An aspartate on a β-strand marks this site on an SH3 domain-containing protein from an unclassified Streptomyces. The binder is an antibody Fv, with residues numbered sequentially along each chain. All structures and outcomes here are computed, not measured.

Target: MSLRIREHPTTRSRVLGSLPPCTVIAVDRSQAGQRVGNTRTWYGLEGQRGWVSGAYTHTLRPVLTG

Starting design: VH: EVQLVQSGGDLVQPGGSLRLSCAVSGFTIGISFMTWVRQAPGRGLEWVSLIWADGSTNYADSVKGRFTISRDNSKNTLYLQMNSLRVEDTAVYYCARLLLLITGNGAFLYWGQGTLVTVSS VL: DIQMTQSPSALSASVGDRVTITCQASQDISTNVNWYQQKPGKAPKLLIYDASNLQTGVPSRFSGGGSGTDFTFTISSLQPEDIATYYCHQGNPNSMTFGQGTKVELK

Co-folded model of the target and the binder:
């Protein structure tokens, strides 16, 4: 499943691009936005514009690990 | 251009307090993941503290209860308040931006220049 | 806490030599290892992230590998500018730890 990159932290904003499944990506910022699944967290991609929902990046939520 | 410019290093006595500053340009600190890492003279690197974009914080056990990481988003500046200082806190302190991979791994791509804190009588 | 045991603590090598540094994690950390170079008086510089990925702008003579608990960092042909201390780093944001460092010197 490709991961959509959004201009703003909402699924109603312009799609800037997509990432192939299993792509190794880096994020360097986060912001609360539209709830997707059980989270309002969105992550900003390192080195470029755009946001991906934390609902599709569960491994990016280290504060939830024990 | 990303810059992290540190200040506030000093010589202090045991039991004293000191606040370190890390002024940031080239990115917005209030939505970023920011870290302090220290290095005692002639020794290795030791992670100290992390502040997440939502403001939540983590600390190394060696500094819990004595150090507080904070930020002023309007000044784009990161702080480390150090209280009850001990000789073993003597180190060069670096601020750094955490880069988080989707795998859950964090790495430090951008670092400040370091500032020396010396705790001695 | 995850301990990172780095080996050797120091090494001497000649220009052109292949240099290998190892790092062992006290538990399985998948590929959550990064490698840094640090020269005296300078901040660390990220070379390798996620065990084997070369950071942009880093010369191709640097490489990394491994997964689980055993990791390697290699300089394929040592250059004079590679004289530095190298650190492995396990990057779990809840409890990050570094190896003790490996000082690389010219023979």
């Amino acid at each position: 499943m490709s991961l959509r990159i959004r201009e703003h932290p909402t699924t109603r904003s312009r799609v800037l691009g997509s990432l192939p499944p299993c792509t190794v990506i880096a994020v360097d910022r986060s912001q609360a936005g539209q709830r997707v699944g059980n989270t309002r967290t969105w992550y900003g991609l390192e080195g470029q514009r755009g946001w991906v929902s934390g609902a599709y990046t569960h491994t990016l939520r280290p504060v939830l690990t024990g | 251009e990303v810059q992290l410019v540190q200040s506030g290093g000093d010589l202090v006595q045991p039991g004293g307090s000191l606040r370190l500053s890390c002024a940031v340009s080239g990115f917005t600190i209030g939505i970023s993941f920011m870290t302090w890492v220290r290095q005692a003279p002639g020794r290795g690197l030791e992670w100290v503290s992390l502040i997440w974009a939502d403001g939540s914080t983590n600390y190394a056990d060696s500094v819990k209860g004595r150090f507080t990481i904070s930020r002023d988003n309007s000044k784009n500046t990161l702080y480390l308040q150090m209280n009850s200082l001990r000789v073993e806190d003597t180190a060069v302190y670096y601020c750094a931006r955490l880069l988080l991979l989707i795998t859950g791994n964090g790495a430090f791509l951008y670092w400040g220049q370091g500032t020396l804190v010396t705790v001695s009588s | 806490d995850i301990q990172m045991t780095q080996s050797p603590s120091a090494l001497s090598a000649s220009v052109g030599d292949r240099v290998t540094i190892t790092c062992q994690a006290s538990q399985d950390i998948s590929t959550n290892v990064n490698w840094y170079q640090q020269k005296p008086g300078k901040a660390p510089k990220l070379l390798i992230y996620d065990a084997s990925n070369l950071q942009t702008g880093v010369p191709s003579r640097f490489s990394g590998g491994g997964s689980g608990t055993d990791f390697t960092f290699t300089i394929s042909s040592l250059q004079p500018e590679d004289i530095a201390t190298y650190y492995c780093h396990q990057g779990n944001p809840n409890s990050m730890t570094f190896g003790q460092g490996t000082k690389v010197e010219l023979k």

Residues marked heavy or light are the antibody's, as are all edited positions; the rest are the target's. Initially, heavy R97 forms a salt bridge with that aspartate, D28, while the backbones of heavy L100 and heavy I102 hydrogen-bond to V27 and I25. Each step edits the incumbent, the best design so far.

Heavy F33 lies against V27 through S30, and heavy T103 grazes T59. Does heavy F33→W/T103→V improve, impair or maintain binding?

Prediction: Likely impairs. No reliable pose emerges, and neither edit can be singled out.

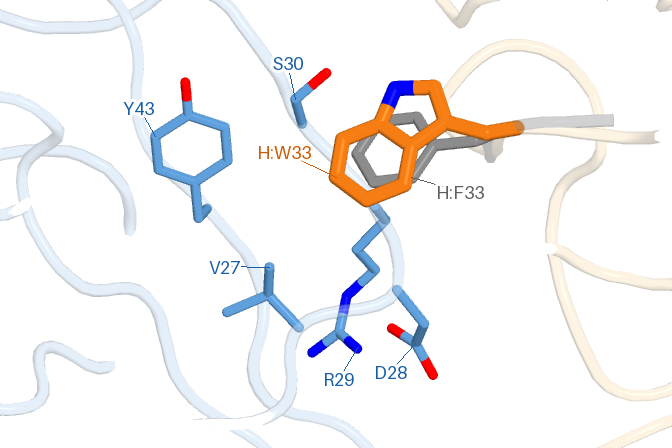
Heavy F33→W near V27–S30 and Y43, with the old side chain gray, the new one orange and target residues blue. Dashes in these pictures mark polar contacts in a single prediction; some don't hold up in repeat predictions, and the text doesn't count them.

Heavy L101 only brushes V24, I25, A26 and L60. Is heavy L101→Y affinity-enhancing, affinity-reducing or affinity-neutral?

Prediction: Affinity-enhancing. The tyrosine settles on A26, and heavy L99 gains contact with D28. A broad ring probably covers the small alanine better than leucine does. This variant becomes the incumbent.

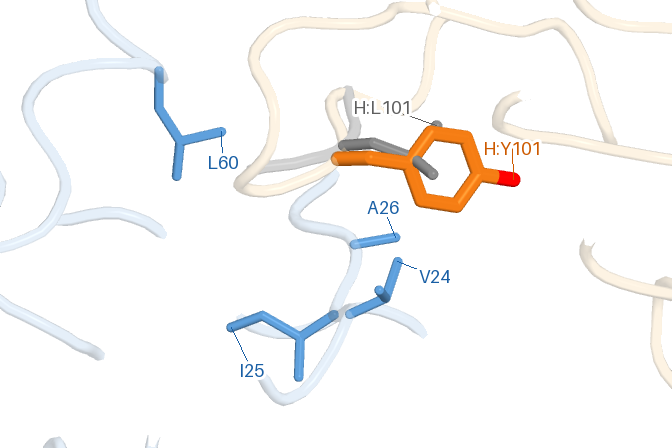
Heavy L101→Y with V24, I25, A26 and L60.

Heavy F33 now rests on D28, R29, S30 and Y43. Is the antibody a worse binder after heavy F33→H?

Prediction: Yes, it binds far worse. The model cannot place it with confidence, which suggests that a smaller, more polar ring packs poorly here.

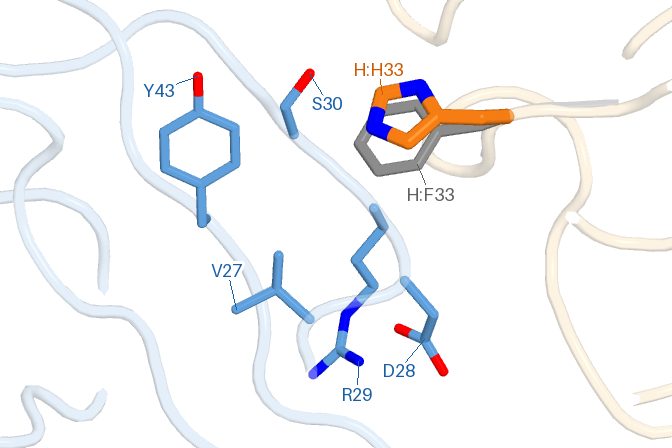
Heavy F33→H laid onto the earlier pose, near V27–S30 and Y43.

Heavy S32 skims D28 and R29, while heavy L100 contacts V27 and L60. Does heavy S32→Y/L100→V bind more tightly than the incumbent?

Prediction: Yes, more tightly. The tyrosine packs against D28 and R29, and the valine keeps L60 and the backbone bond to V27. Heavy I31 reaches W51 and heavy F33 gains a backbone bond to D28, although heavy R97 retains only its salt bridge. Fuller coverage of the strand may explain the gain, but credit cannot be divided. Both edits carry forward.

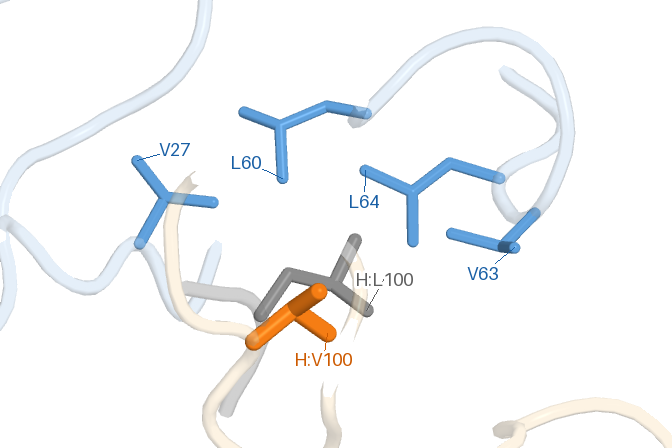
Heavy L100→V with V27, L60, V63 and L64.

Heavy W52 covers V63 and L64, and light N94 hydrogen-bonds to the V63 backbone. Would you expect heavy W52→Y/light N94→S to improve, impair or maintain binding?

Prediction: Likely impairs. The tyrosine contacts L64 and T65 instead, and the serine makes no lasting contact. Both let go of V63, plausibly weakening the hold on this helix.

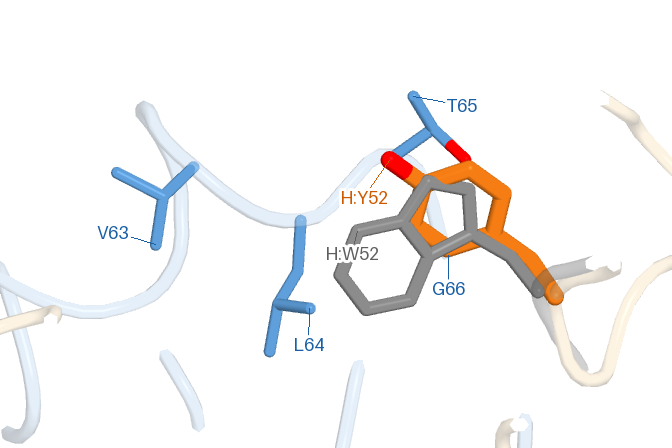
Heavy W52→Y with V63, L64, T65 and G66.

Heavy A53 sits against S30, and heavy R97 pairs with D28. Does heavy A53→K/R97→S enhance affinity, reduce it or leave it alone?

Prediction: Strongly affinity-reducing, with no dependable pose. Serine cannot form the salt bridge, and lysine may crowd S30; either could be responsible.

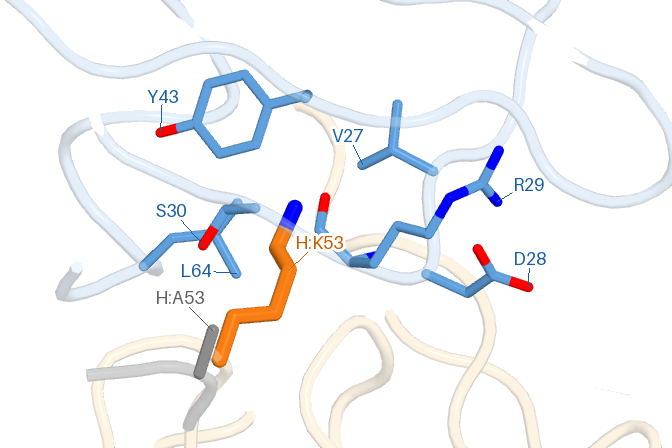
Heavy A53→K laid onto the earlier pose, near V27–S30, Y43 and L64.

Heavy I102 nestles among I25, T57 and L60, with backbone bonds to I25 and T59; light N53 grazes V24. Is binding worse after heavy I102→D/light N53→D?

Prediction: Yes, far worse. The complex has no trustworthy arrangement. Burying a carboxylate beside I25 and L60 is probably costly, though the light edit may contribute.

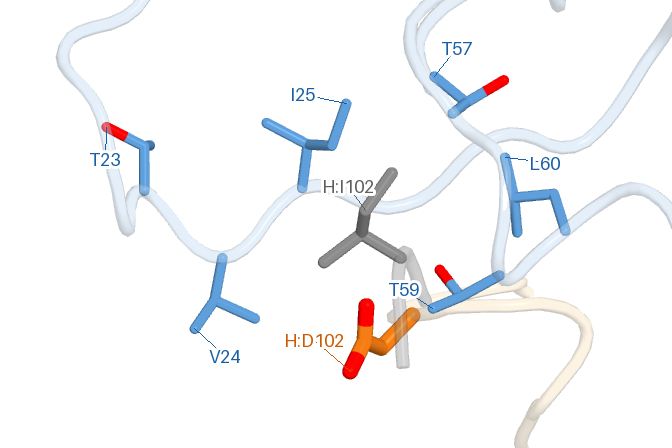
Heavy I102→D laid onto the earlier pose, near T23–I25, T57, T59 and L60.

Heavy I31 leans on R29 and W51, and heavy Y101 on V24 and A26. Does heavy I31→E/Y101→L bind more tightly?

Prediction: No, less tightly. The glutamate keeps only the backbone bond to S30, forming no salt bridge with R29. The leucine holds A26 but not V24, and heavy Y110 loses a hydrogen bond to E46. Reduced packing is the likely cost, consistent with the earlier preference for tyrosine.

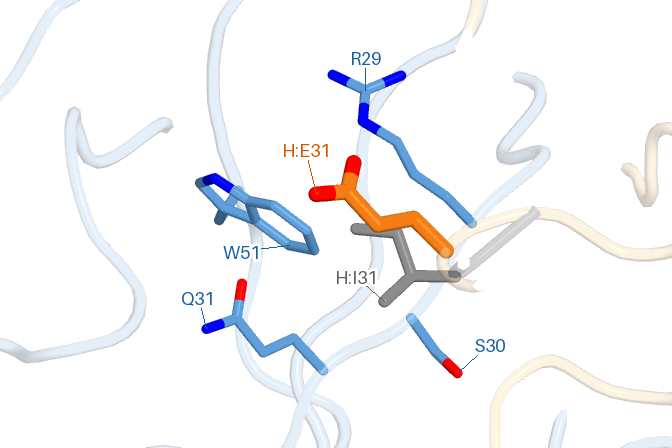
Heavy I31→E with R29, S30, Q31 and W51.

Heavy R97 still pairs with D28, and heavy I102 contacts I25, T57 and L60. Does heavy R97→Q/I102→V improve, impair or maintain binding?

Prediction: Likely impairs. Glutamine offers D28 a neutral hydrogen bond in place of the salt bridge. Valine keeps its backbone bonds and I25 but falls short of T57 and L60, and heavy Y110 again releases E46. Lost charge pairing and lost packing could both matter.

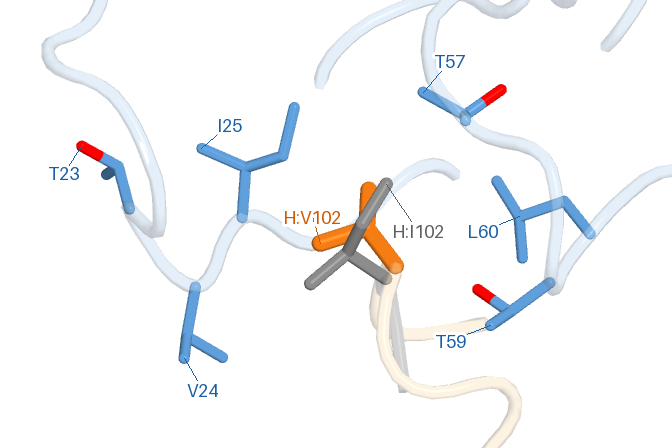
Heavy I102→V with T23–I25, T57, T59 and L60.

In this incumbent, heavy F33 spans V27 through S30 and Y43, and bonds to the D28 backbone. Is heavy F33→H affinity-enhancing, affinity-reducing or affinity-neutral here?

Prediction: Strongly affinity-reducing. The pose is again uncertain, reinforcing the inference that this spot needs a larger, less polar ring.

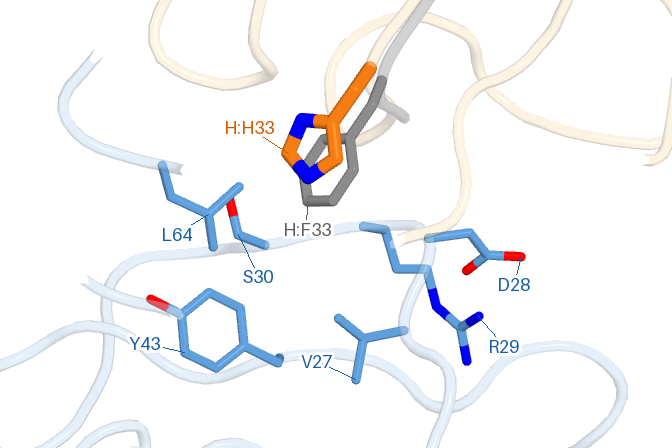
Heavy F33→H with V27–S30, Y43 and L64.

Heavy Y32 lies over D28 and R29, and light Y49, a framework residue, meets V24. Does heavy Y32→P/light Y49→W make a worse binder?

Prediction: Yes, a much worse one, with no convincing pose. Proline may distort CDR-H1 beside its backbone bonds to the target, or tryptophan may crowd V24.

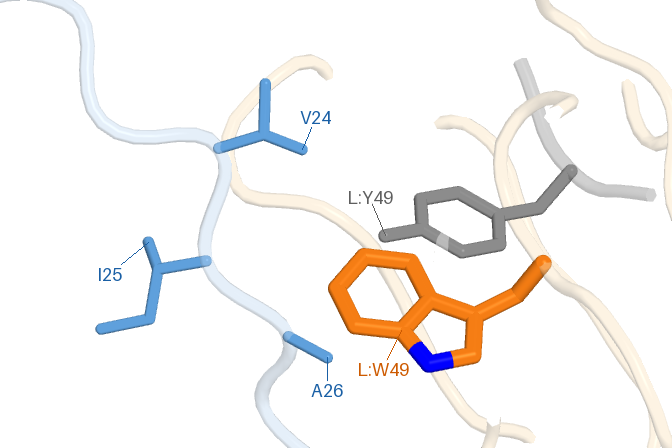
Light Y49→W with V24, I25 and A26.

Heavy L98 makes only glancing contact with V27 and D28. Does heavy L98→W tighten binding?

Prediction: No, it binds less tightly. The tryptophan merely brushes D28, while heavy L109 gains contact with E46. These contacts do not explain the decline.

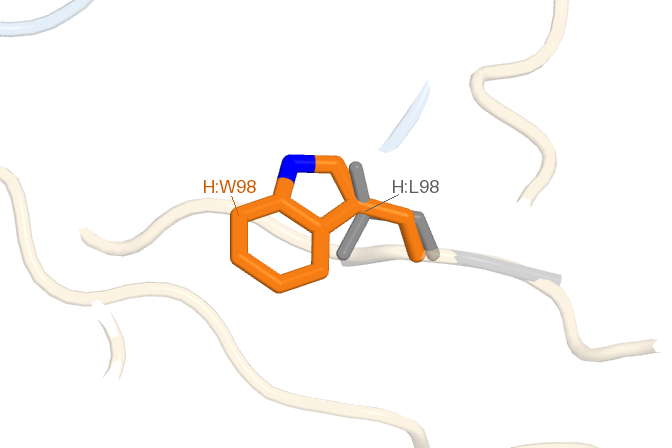
Heavy L98→W, with no target residue close enough to draw.

Heavy F33 covers V27 through S30 and Y43, and heavy A53 also meets S30. Does heavy F33→W/A53→G improve, impair or maintain binding?

Prediction: Likely maintains, so the incumbent stays. The tryptophan adds L64 and a hydrogen bond to S30, while the glycine hardly reaches S30. Heavy I31 gains Q31 but loses its backbone bond to S30, and heavy W52 leaves V63. Glycine may make room for the ring, though other residues also differ from the first tryptophan variant.

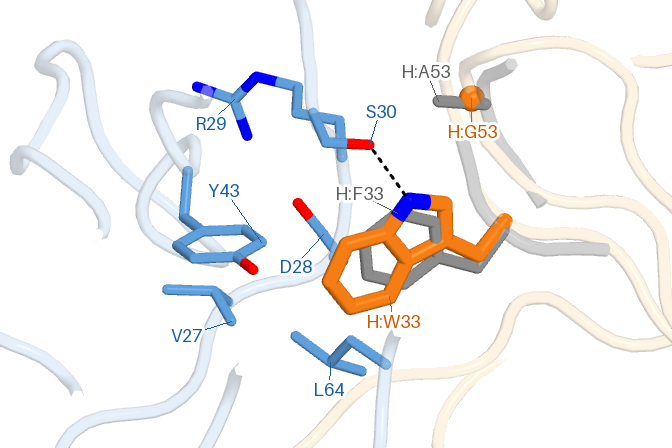
Heavy F33→W/A53→G with V27–S30, Y43 and L64.

Heavy I31 rests on R29 and W51, and heavy L109 skims E46. Does heavy I31→Q/L109→D raise affinity, lower it or leave it unchanged?

Prediction: Strongly affinity-reducing. No credible pose is found. Glutamine may give up nonpolar packing, as glutamate did, and aspartate may repel E46.

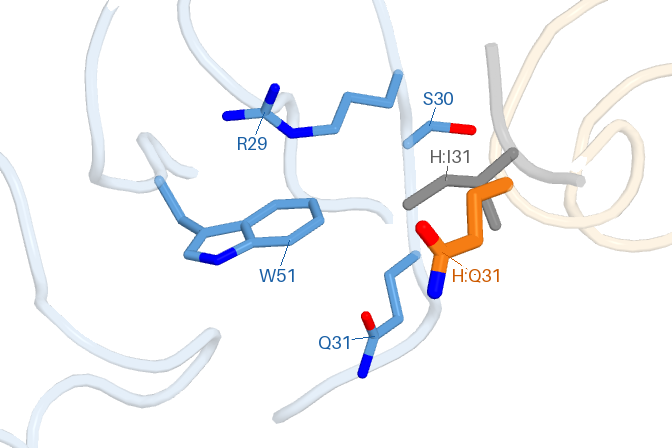
Heavy I31→Q with R29, S30, Q31 and W51.

Heavy I102 packs against I25, T57 and L60, while light Q55 has no stable target contact. Is the antibody a worse binder after heavy I102→T/light Q55→K?

Prediction: No, it binds better. Threonine loses T57 but keeps the other contacts and adds hydrogen bonds to the backbones of T23 and I25. Heavy T103 meets V24, and the lysine just reaches E46. The small, uncharged hydroxyl seems well suited to this strand edge, though the lysine's charge may also help. Both edits join the incumbent.

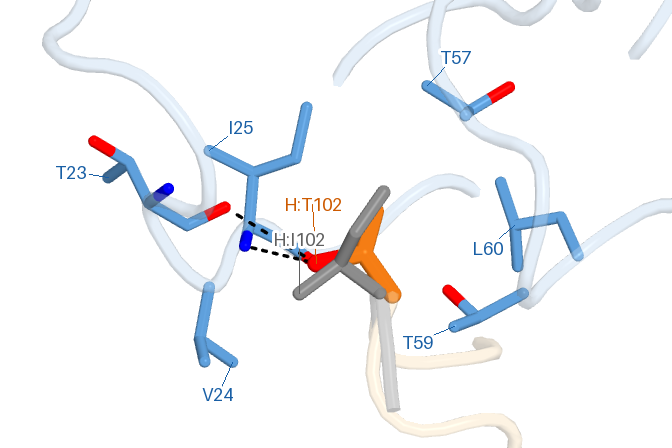
Heavy I102→T with T23–I25, T57, T59 and L60.

Heavy T102 now hydrogen-bonds to T23 and I25, and heavy L109 remains at the fringe of E46. Does heavy T102→L/L109→H bind more tightly?

Prediction: No, far less tightly. Leucine keeps the main-chain bonds and packing but cannot replace the hydroxyl's bonds, a likely cost. Histidine only grazes E46. Heavy Y101 shifts from V24 to I25, heavy T103 leaves V24, and light Y49 moves onto it.

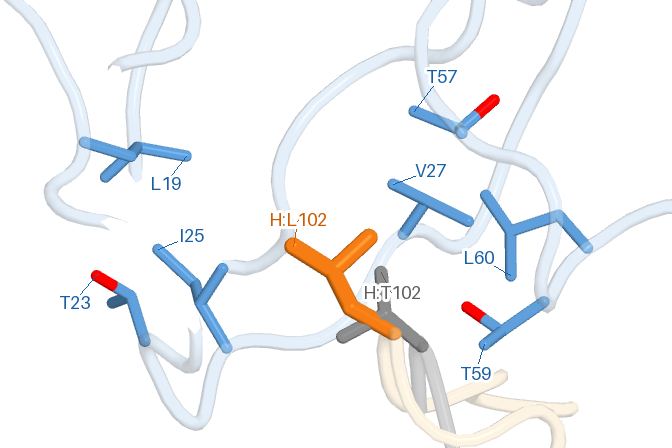
Heavy T102→L with L19, T23, I25, V27, T57, T59 and L60.

Heavy Y32 covers D28 and R29, and heavy T102 bonds to T23 and I25. Does heavy Y32→H/T102→L improve, impair or maintain binding?

Prediction: Likely impairs, and severely. Histidine keeps the tyrosine's contacts, but the hydroxyl bonds vanish again, and heavy Y101 and heavy T103 both leave V24. The repeated pattern points toward the leucine, although it is never tested alone.

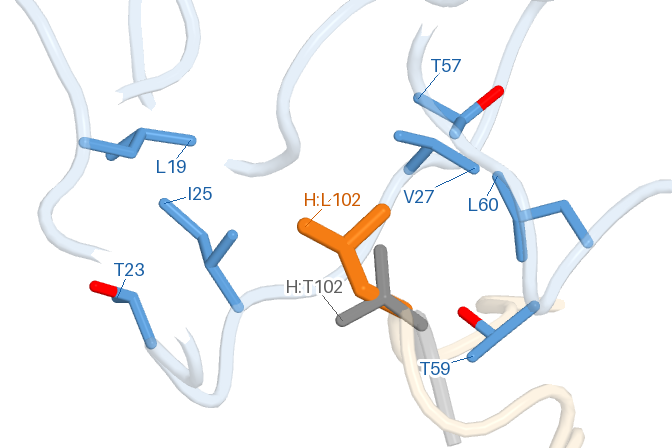
Heavy T102→L with L19, T23, I25, V27, T57, T59 and L60.

The best design overall carries heavy S32→Y/L100→V/L101→Y/I102→T and light Q55→K. It is predicted to bind far better than the start, with moderate confidence in the modelled interface.

Final design: VH: EVQLVQSGGDLVQPGGSLRLSCAVSGFTIGIYFMTWVRQAPGRGLEWVSLIWADGSTNYADSVKGRFTISRDNSKNTLYLQMNSLRVEDTAVYYCARLLVYTTGNGAFLYWGQGTLVTVSS VL: DIQMTQSPSALSASVGDRVTITCQASQDISTNVNWYQQKPGKAPKLLIYDASNLKTGVPSRFSGGGSGTDFTFTISSLQPEDIATYYCHQGNPNSMTFGQGTKVELK

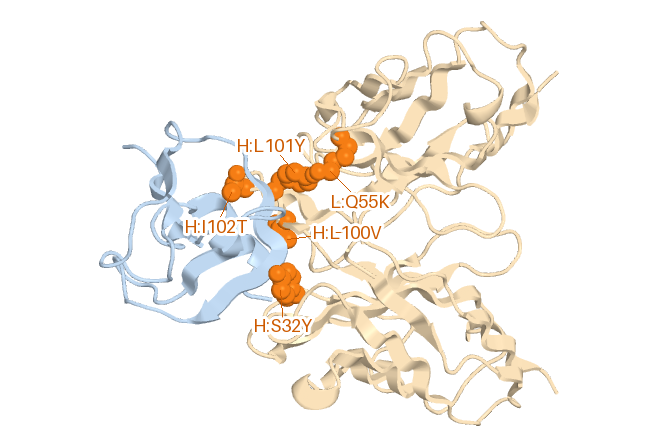
The final complex, with the target pale blue, the binder pale orange and the changed side chains as orange spheres.

The predictions favor a binder that follows the target from T23 to S30, making backbone bonds from heavy positions 31, 33, 100 and 102. In CDR-H1, they favor nonpolar heavy I31 against R29 and W51, an aromatic heavy Y32 over D28 and R29, and a large hydrophobic ring at heavy 33, with a small residue at heavy 53. In CDR-H3, they favor heavy R97 paired with D28, compact heavy V100 against L60, heavy Y101 over V24 and A26, and the hydroxyl of heavy T102 toward T23 and I25. Heavy W52 and light N94 hold the helix at L64 and V63.

The clearest edits to avoid are histidine at heavy 33 and tryptophan at heavy 98. On evidence from paired edits only, the predictions also disfavor replacing heavy R97, a polar side chain at heavy 31, proline at heavy 32, aspartate or leucine at heavy 102, and an acidic residue facing E46.